# Mutating a nanobody against acylphosphatase

The target was acylphosphatase from Armatimonadota, possibly a single domain of it: MAARGYVVRGTVQGVGFRMYVLRLGLGHGFKGEVWNRPDGAVEVVAEHEQAERLEWLLKALWDGPGEVREVVDRPLDDQGFAEFRIAHARRVL

The starting nanobody, numbered sequentially along its chain, was: QVQLQESGGGLVQPGGSLRLSCAASGTSSSLYFNGWYRQAPGKERELVASIKIFGSTTYAESVEGRFTISRDNVKNTLYLQMNSLKPEDTAMYYCRDRPSGSWGQGTQVTVSS

Predicted complex (target, then binder):
Amino acid sequence: MAARGYVVRGTVQGVGFRMYVLRLGLGHGFKGEVWNRPDGAVEVVAEHEQAERLEWLLKALWDGPGEVREVVDRPLDDQGFAEFRIAHARRVL
Amino acid sequence: QVQLQESGGGLVQPGGSLRLSCAASGTSSSLYFNGWYRQAPGKERELVASIKIFGSTTYAESVEGRFTISRDNVKNTLYLQMNSLKPEDTAMYYCRDRPSGSWGQGTQVTVSS
Repeated sequence: MAARGYVVRGTVQGVGFRMYVLRLGLGHGFKGEVWNRPDGAVEVVAEHEQAERLEWLLKALWDGPGEVREVVDRPLDDQGFAEFRIAHARRVL
Repeated sequence: QVQLQESGGGLVQPGGSLRLSCAASGTSSSLYFNGWYRQAPGKERELVASIKIFGSTTYAESVEGRFTISRDNVKNTLYLQMNSLKPEDTAMYYCRDRPSGSWGQGTQVTVSS
């Protein structure tokens, strides 16, 4: 299964961005998590059977609420998430 | 290796129509371009129209009702249909790759009698 991490920067916390990502995850067959980072970014980990859906998700993140200034992605090993959920904030390190 | 190419500009009379196209040259990979921008001489570049991946559209007030943005996902091409053109629509028109921030070279639209 393909997996990616995404870091979304801009005016993206407190604007409904995590709910937007949750709706994408539940609606489009992703598994993983989204959470607010202490540095103001929103981070996403997503897993999907089709690698091109992770590319689609990258584009959809640019369309999120607030003002998206940057999205940086990286490949990950899959962790075997059972669902897509909003998670608690994690340290930026 | 991949560049955005705008086309379809030209000289047209007031009330005329033009259709602009924006396409990627070469292999399309992580590009995301979903908006048309314009810049008139001595003015700042402004968003004219945008279309989200889900299909919803946004227009500048000055062009709403006259311009229509659309996208052909098979050709990965972004269009701007411009009807009822006015002299104040004269500008260089651009699309932009959002991830890289790179602009295309632009296509000139000139509306004059």

All structures and effects on binding described here came from computer prediction, not from laboratory measurement.

1. The first mutation, F54E, replaced a phenylalanine in the nanobody's CDR2 loop that lay against the target's Y20, L24 and W56. The mutant was expected to be a stronger binder and became the template, the design on which further mutations were made. The contacts did not explain the gain: E54 gave up that packing and sat near another negative charge, the target's D63.

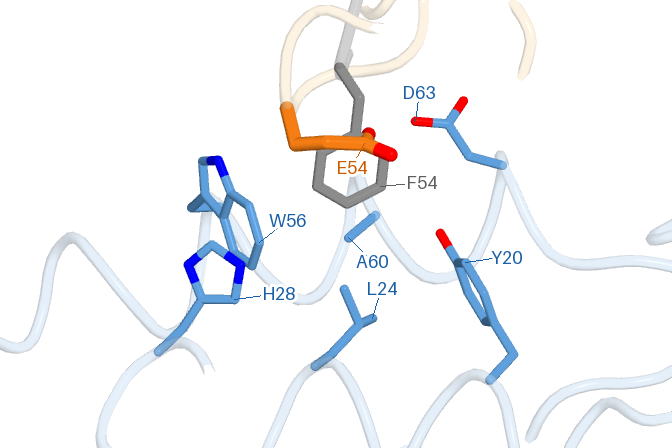
F54E is shown near target Y20, L24, W56 and D63, with the old side chain gray, the new one orange and target residues blue. Dashes in these pictures mark polar contacts in a single prediction; a bond that most other predictions lack is treated as absent in the text.

2. Y32H changed a CDR1 tyrosine that rested on K59, W62 and D63 in a target helix and hydrogen-bonded to D63. This mutant was expected to be a far weaker binder than the template. It could not be placed reliably on the target, perhaps because histidine's smaller ring fell short of the tyrosine's contacts.

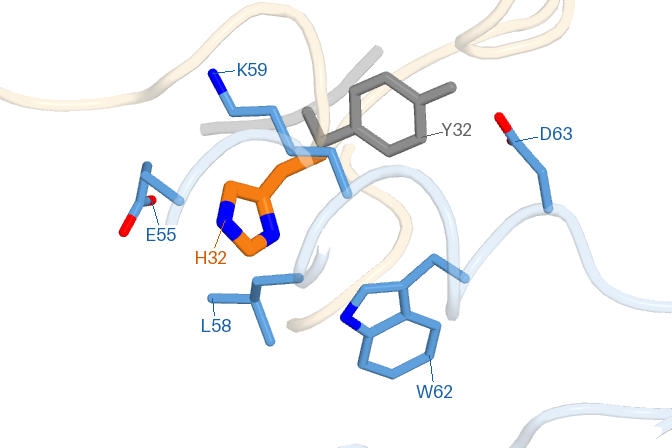
Y32H is overlaid on the template's pose beside target K59, W62 and D63.

3. Y32D exchanged the same tyrosine, with its ring packing and its bond to target D63, for aspartate. A much weaker binder was predicted. No dependable complex emerged, plausibly because the mutation both removed the ring and brought a negative charge toward D63.

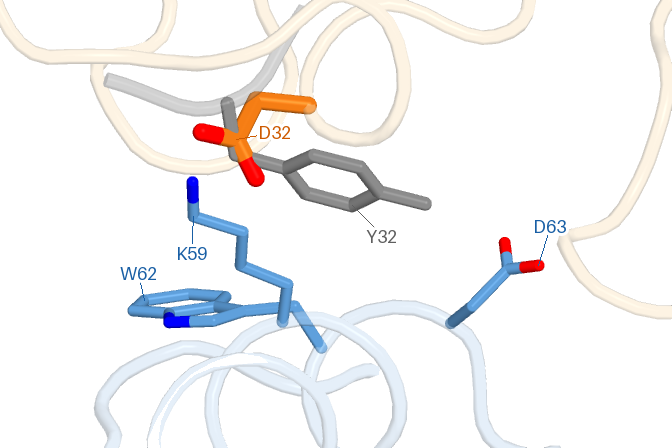
Y32D is shown with target K59, W62 and D63.

4. Y32N put a neutral amide where the tyrosine had met target K59, W62 and D63. It too was expected to be a far weaker binder, and its position on the target was uncertain. Since asparagine resembles aspartate without the charge, repulsion alone seemed unlikely to explain the previous result.

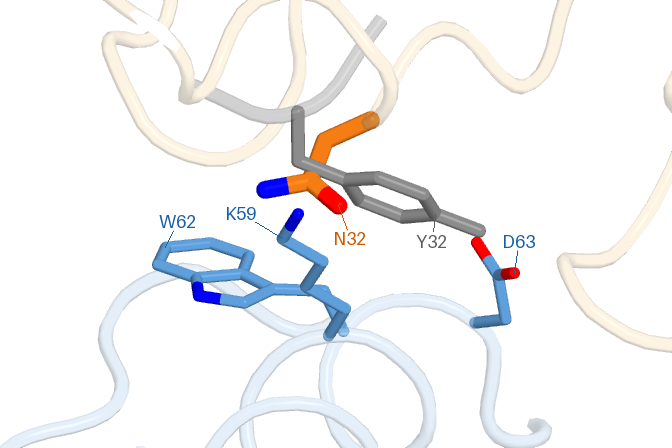
Y32N appears beside target K59, W62 and D63.

5. I53S altered a CDR2 isoleucine that nestled against target W56, K59 and A60 and made a backbone hydrogen bond to D63. The prediction was for a much weaker binder, with no trustworthy binding arrangement. Small, polar serine probably could not cover the nonpolar patch formed by the tryptophan, the alanine and the lysine's carbon chain.

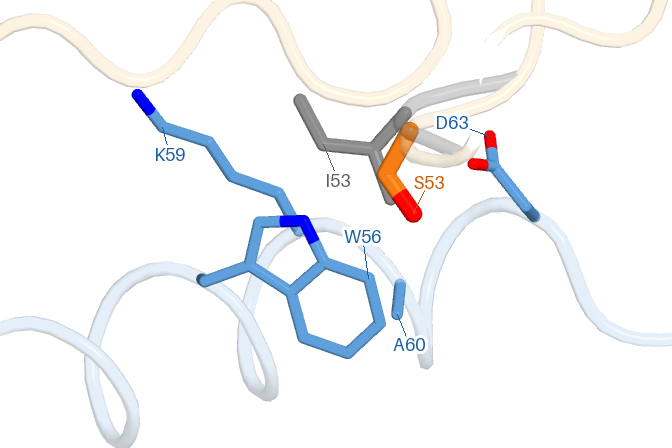
I53S is laid onto the template's pose near target W56, K59, A60 and D63.

6. P99R replaced a CDR3 proline that leaned on target W62. The mutant was expected to be a far weaker binder. Yet R99 touched the target's L58 and W62 and formed a salt bridge with its E55. These added contacts did not account for the loss, though proline's rigid ring may have been holding the loop in a useful shape.

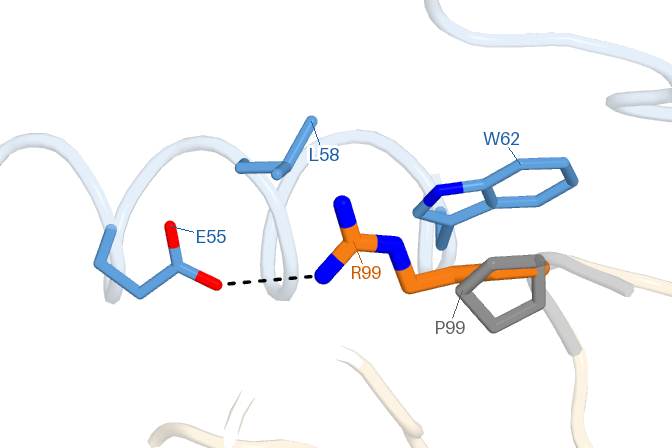
P99R is shown with target E55, L58 and W62.

7. Y32G removed the side chain that spanned target K59, W62 and D63. A far weaker binder was expected, and the modelled complex was unreliable. Glycine offered nothing to take over the ring's packing or the hydroxyl's bond, and it may also have loosened CDR1.

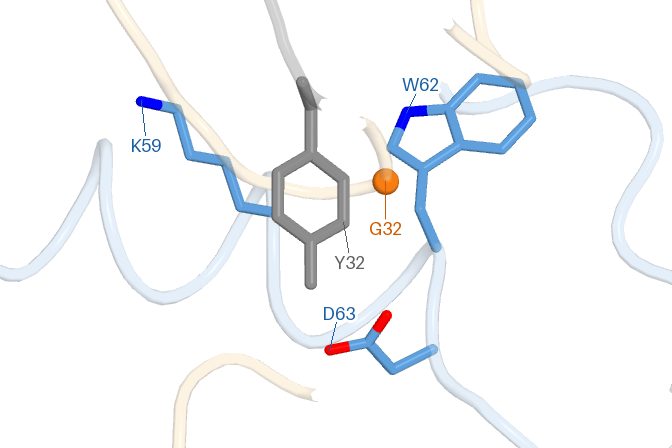
Y32G is superimposed on the template's pose by target K59, W62 and D63.

8. Y32R swapped the tyrosine bonded to target D63 for a long, positively charged side chain. This was predicted to be a much weaker binder. Arginine can pair with aspartate in principle, but no convincing fit appeared. Its shape may have been unsuitable, or its charge unwelcome beside the target's K59.

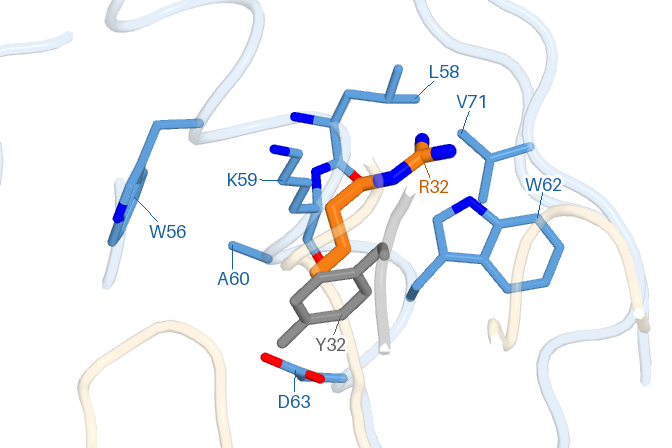
Y32R is overlaid on the template's pose among target residues including W56, K59, W62 and D63.

9. I53M put methionine in place of the isoleucine lying on target W56, K59 and A60. The mutant was expected to be a stronger binder and became the template, now carrying F54E and I53M. M53 kept the same packing partners and the backbone bond to target D63, while the nanobody's R98 lost a hydrogen bond to the backbone of target V68. The gain may have come from a flexible, unbranched hydrophobic chain settling more snugly into the same patch.

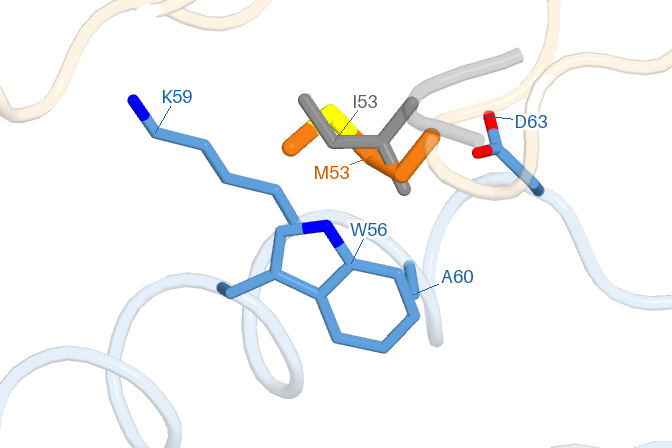
I53M is shown against target W56, K59, A60 and D63.

10. Y32R was made on the new template, where the tyrosine still contacted target K59, W62 and D63. Once more a far weaker binder was expected, with no reliable placement. Methionine at nanobody position 53 apparently did nothing to make arginine acceptable here.

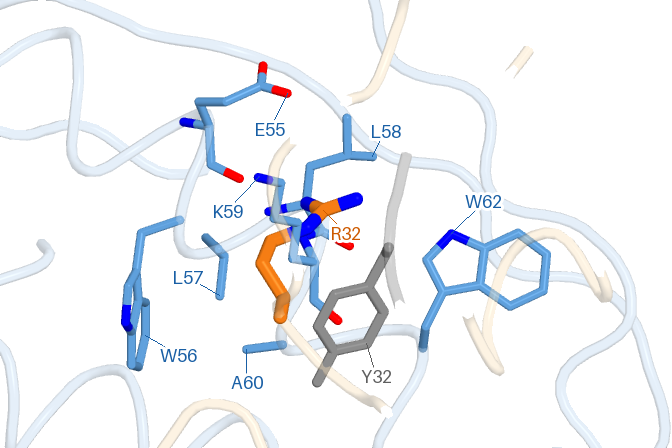
Y32R is laid onto the updated template's pose near target E55, W56, K59 and W62.

11. P99V exchanged the proline against target W62 for valine, a nonpolar residue of similar size. The result was predicted to be a much weaker binder. V99 still lay on W62, so the contacts offered no explanation. As with arginine, the likely cost was losing proline's restraint on the backbone.

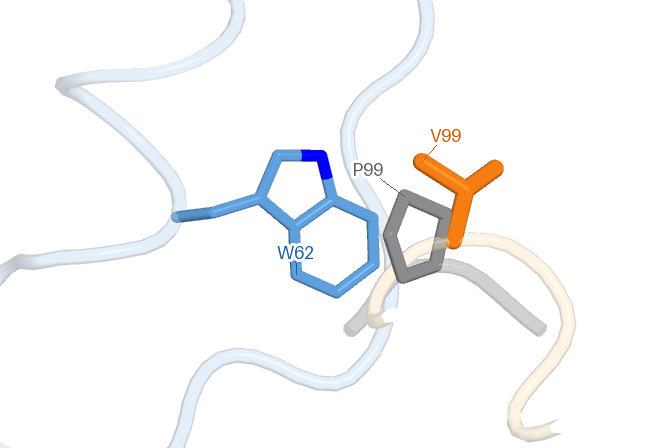
P99V appears next to target W62.

12. Y32F removed only the tyrosine's hydroxyl, the group suited to its hydrogen bond with target D63. This mutant was expected to be a far weaker binder. F32 still rested on target K59 and W62 but lost both the bond and the packing with D63, and the nanobody's E54 now sat close to that like-charged aspartate. The comparison suggested that an aromatic ring was not enough and that the hydroxyl mattered greatly.

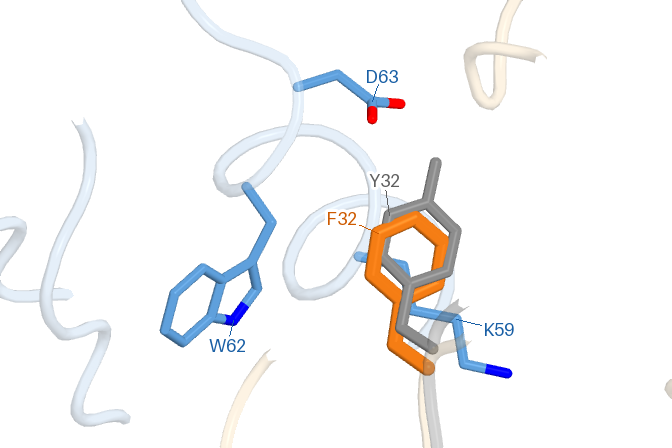
Y32F is shown with target K59, W62 and D63.

13. Y32K placed lysine where the tyrosine had touched target K59, W62 and D63. A much weaker binder was predicted, and no credible complex formed in the model. Like arginine, lysine offered a charge complementary to D63, but that seemed a poor substitute for a hydroxyl held on a rigid ring.

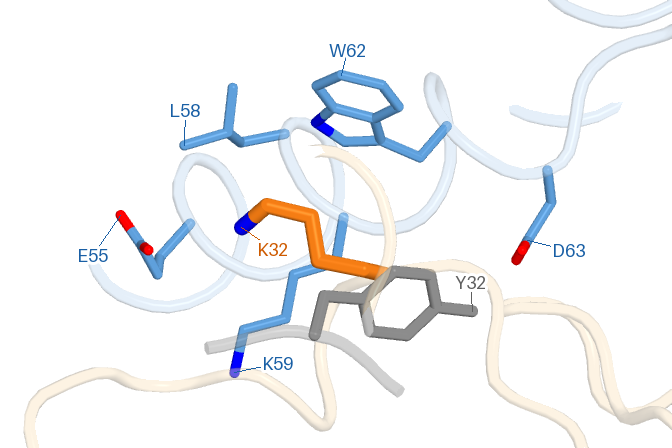
Y32K is superimposed on the template's pose beside target E55, K59, W62 and D63.

14. R98S shortened a CDR3 arginine that lay against target W62 and hydrogen-bonded to its backbone. The mutant was expected to be a weaker binder, though the drop was smaller than those at neighboring position 99. S98 still touched W62 but made no hydrogen bond to it, probably because serine lacked the reach.

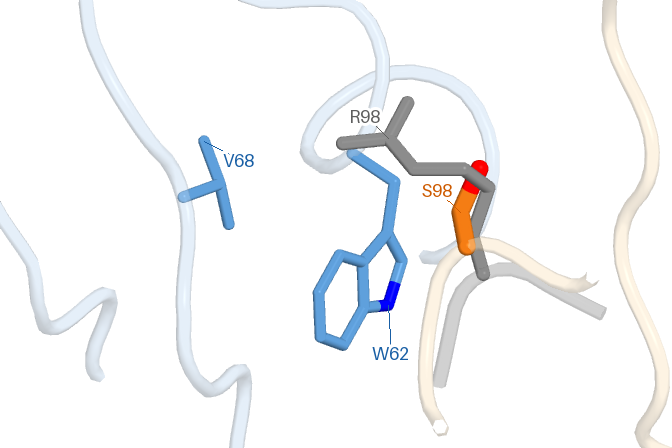
R98S is shown near target W62 and V68.

15. P99L substituted leucine for the proline resting on target W62. It was expected to be a far weaker binder, and its binding geometry was left in doubt. Together with valine, it suggested that hydrophobic character could not stand in for proline's compact ring.

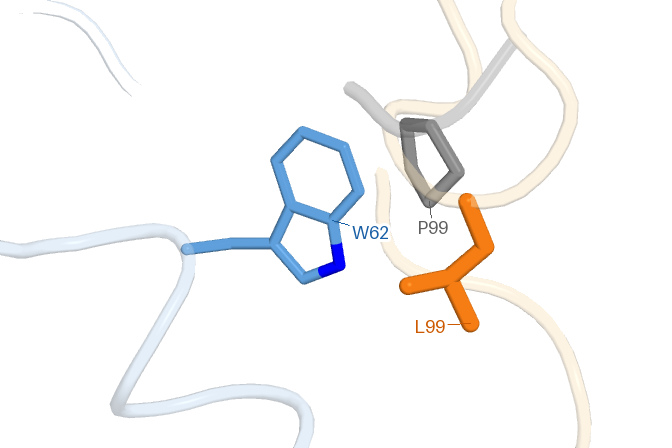
P99L appears beside target W62.

16. N34L replaced a CDR1 asparagine that hydrogen-bonded to target D63. The prediction was a much weaker binder that could not be positioned with confidence. Leucine is roughly similar in shape, but its side chain cannot donate a hydrogen bond, so D63 probably lost a needed partner.

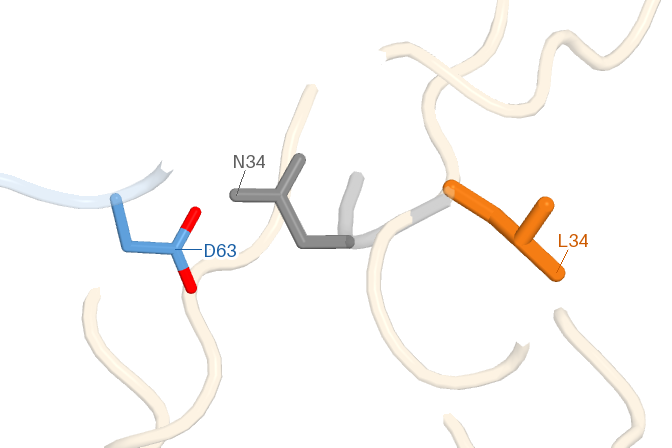
N34L is shown with target D63.

17. L31I changed a CDR1 leucine that only grazed target K59. The mutant was expected to bind about as well as the template, which was kept. I31 made the same glancing contact, so moving the side chain's branch point probably mattered little at the edge of the interface.

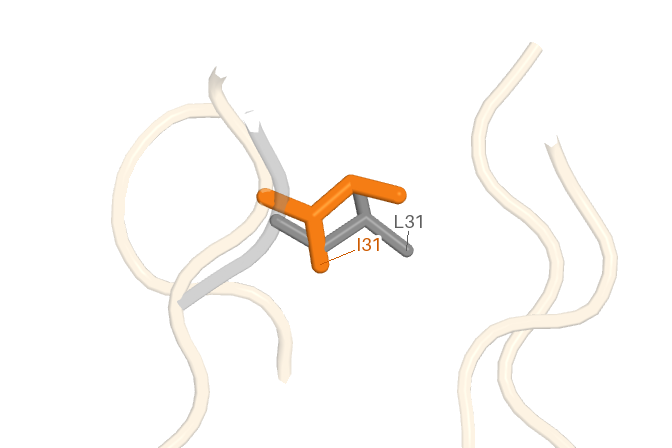
L31I is shown alone, with no target residue near enough to draw.

18. Y32G was repeated with M53 present, again removing the tyrosine from target K59, W62 and D63. A far weaker binder was expected, and again there was no dependable fit. The rest of the interface seemed unable to compensate for the missing side chain.

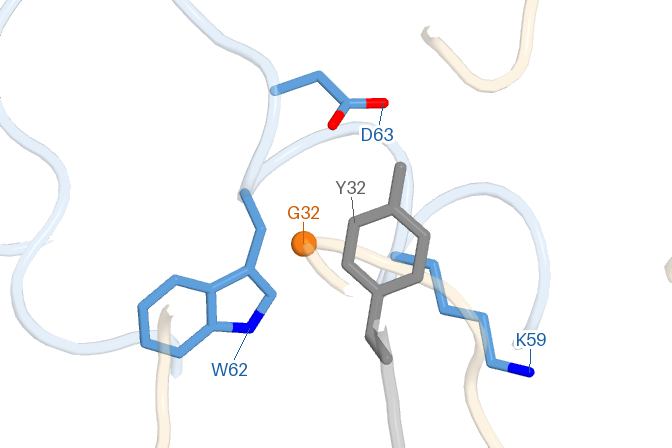
Y32G is overlaid on the updated template's pose near target K59, W62 and D63.

The best design carried F54E and I53M, had a confidently modelled interface, and was expected to be a far stronger binder than the starting nanobody: QVQLQESGGGLVQPGGSLRLSCAASGTSSSLYFNGWYRQAPGKERELVASIKMEGSTTYAESVEGRFTISRDNVKNTLYLQMNSLKPEDTAMYYCRDRPSGSWGQGTQVTVSS

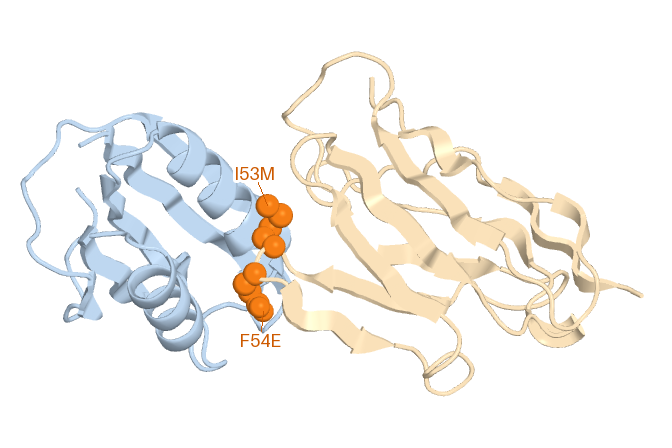
The final complex is shown with the target pale blue, the nanobody pale orange, and the side chains introduced by F54E and I53M as orange spheres.

Overall, the predictions favored a binder that gripped the target's helical stretch from W56 to D63. Target D63 was surrounded by hydrogen bonds from the nanobody's Y32, N34 and the backbone at position 53, with the nanobody's K52 packed alongside. Position 32 appeared to need both tyrosine's ring and its hydroxyl, and position 34 favored polar asparagine over leucine. Against target W56, K59 and A60, position 53 favored a sizeable hydrophobic side chain, with methionine ahead of isoleucine. Target W62 was best served by proline at nanobody position 99 and a long hydrogen-bond donor, arginine, at 98. At position 54, glutamate, which touched target L24 in the final model, was preferred to phenylalanine for unclear reasons.

The predictions argued against replacing the nanobody's Y32 or P99, making position 53 small and polar, or taking hydrogen-bond partners away from target D63. Even a new salt bridge did not pay when it came at the cost of a residue that already fitted.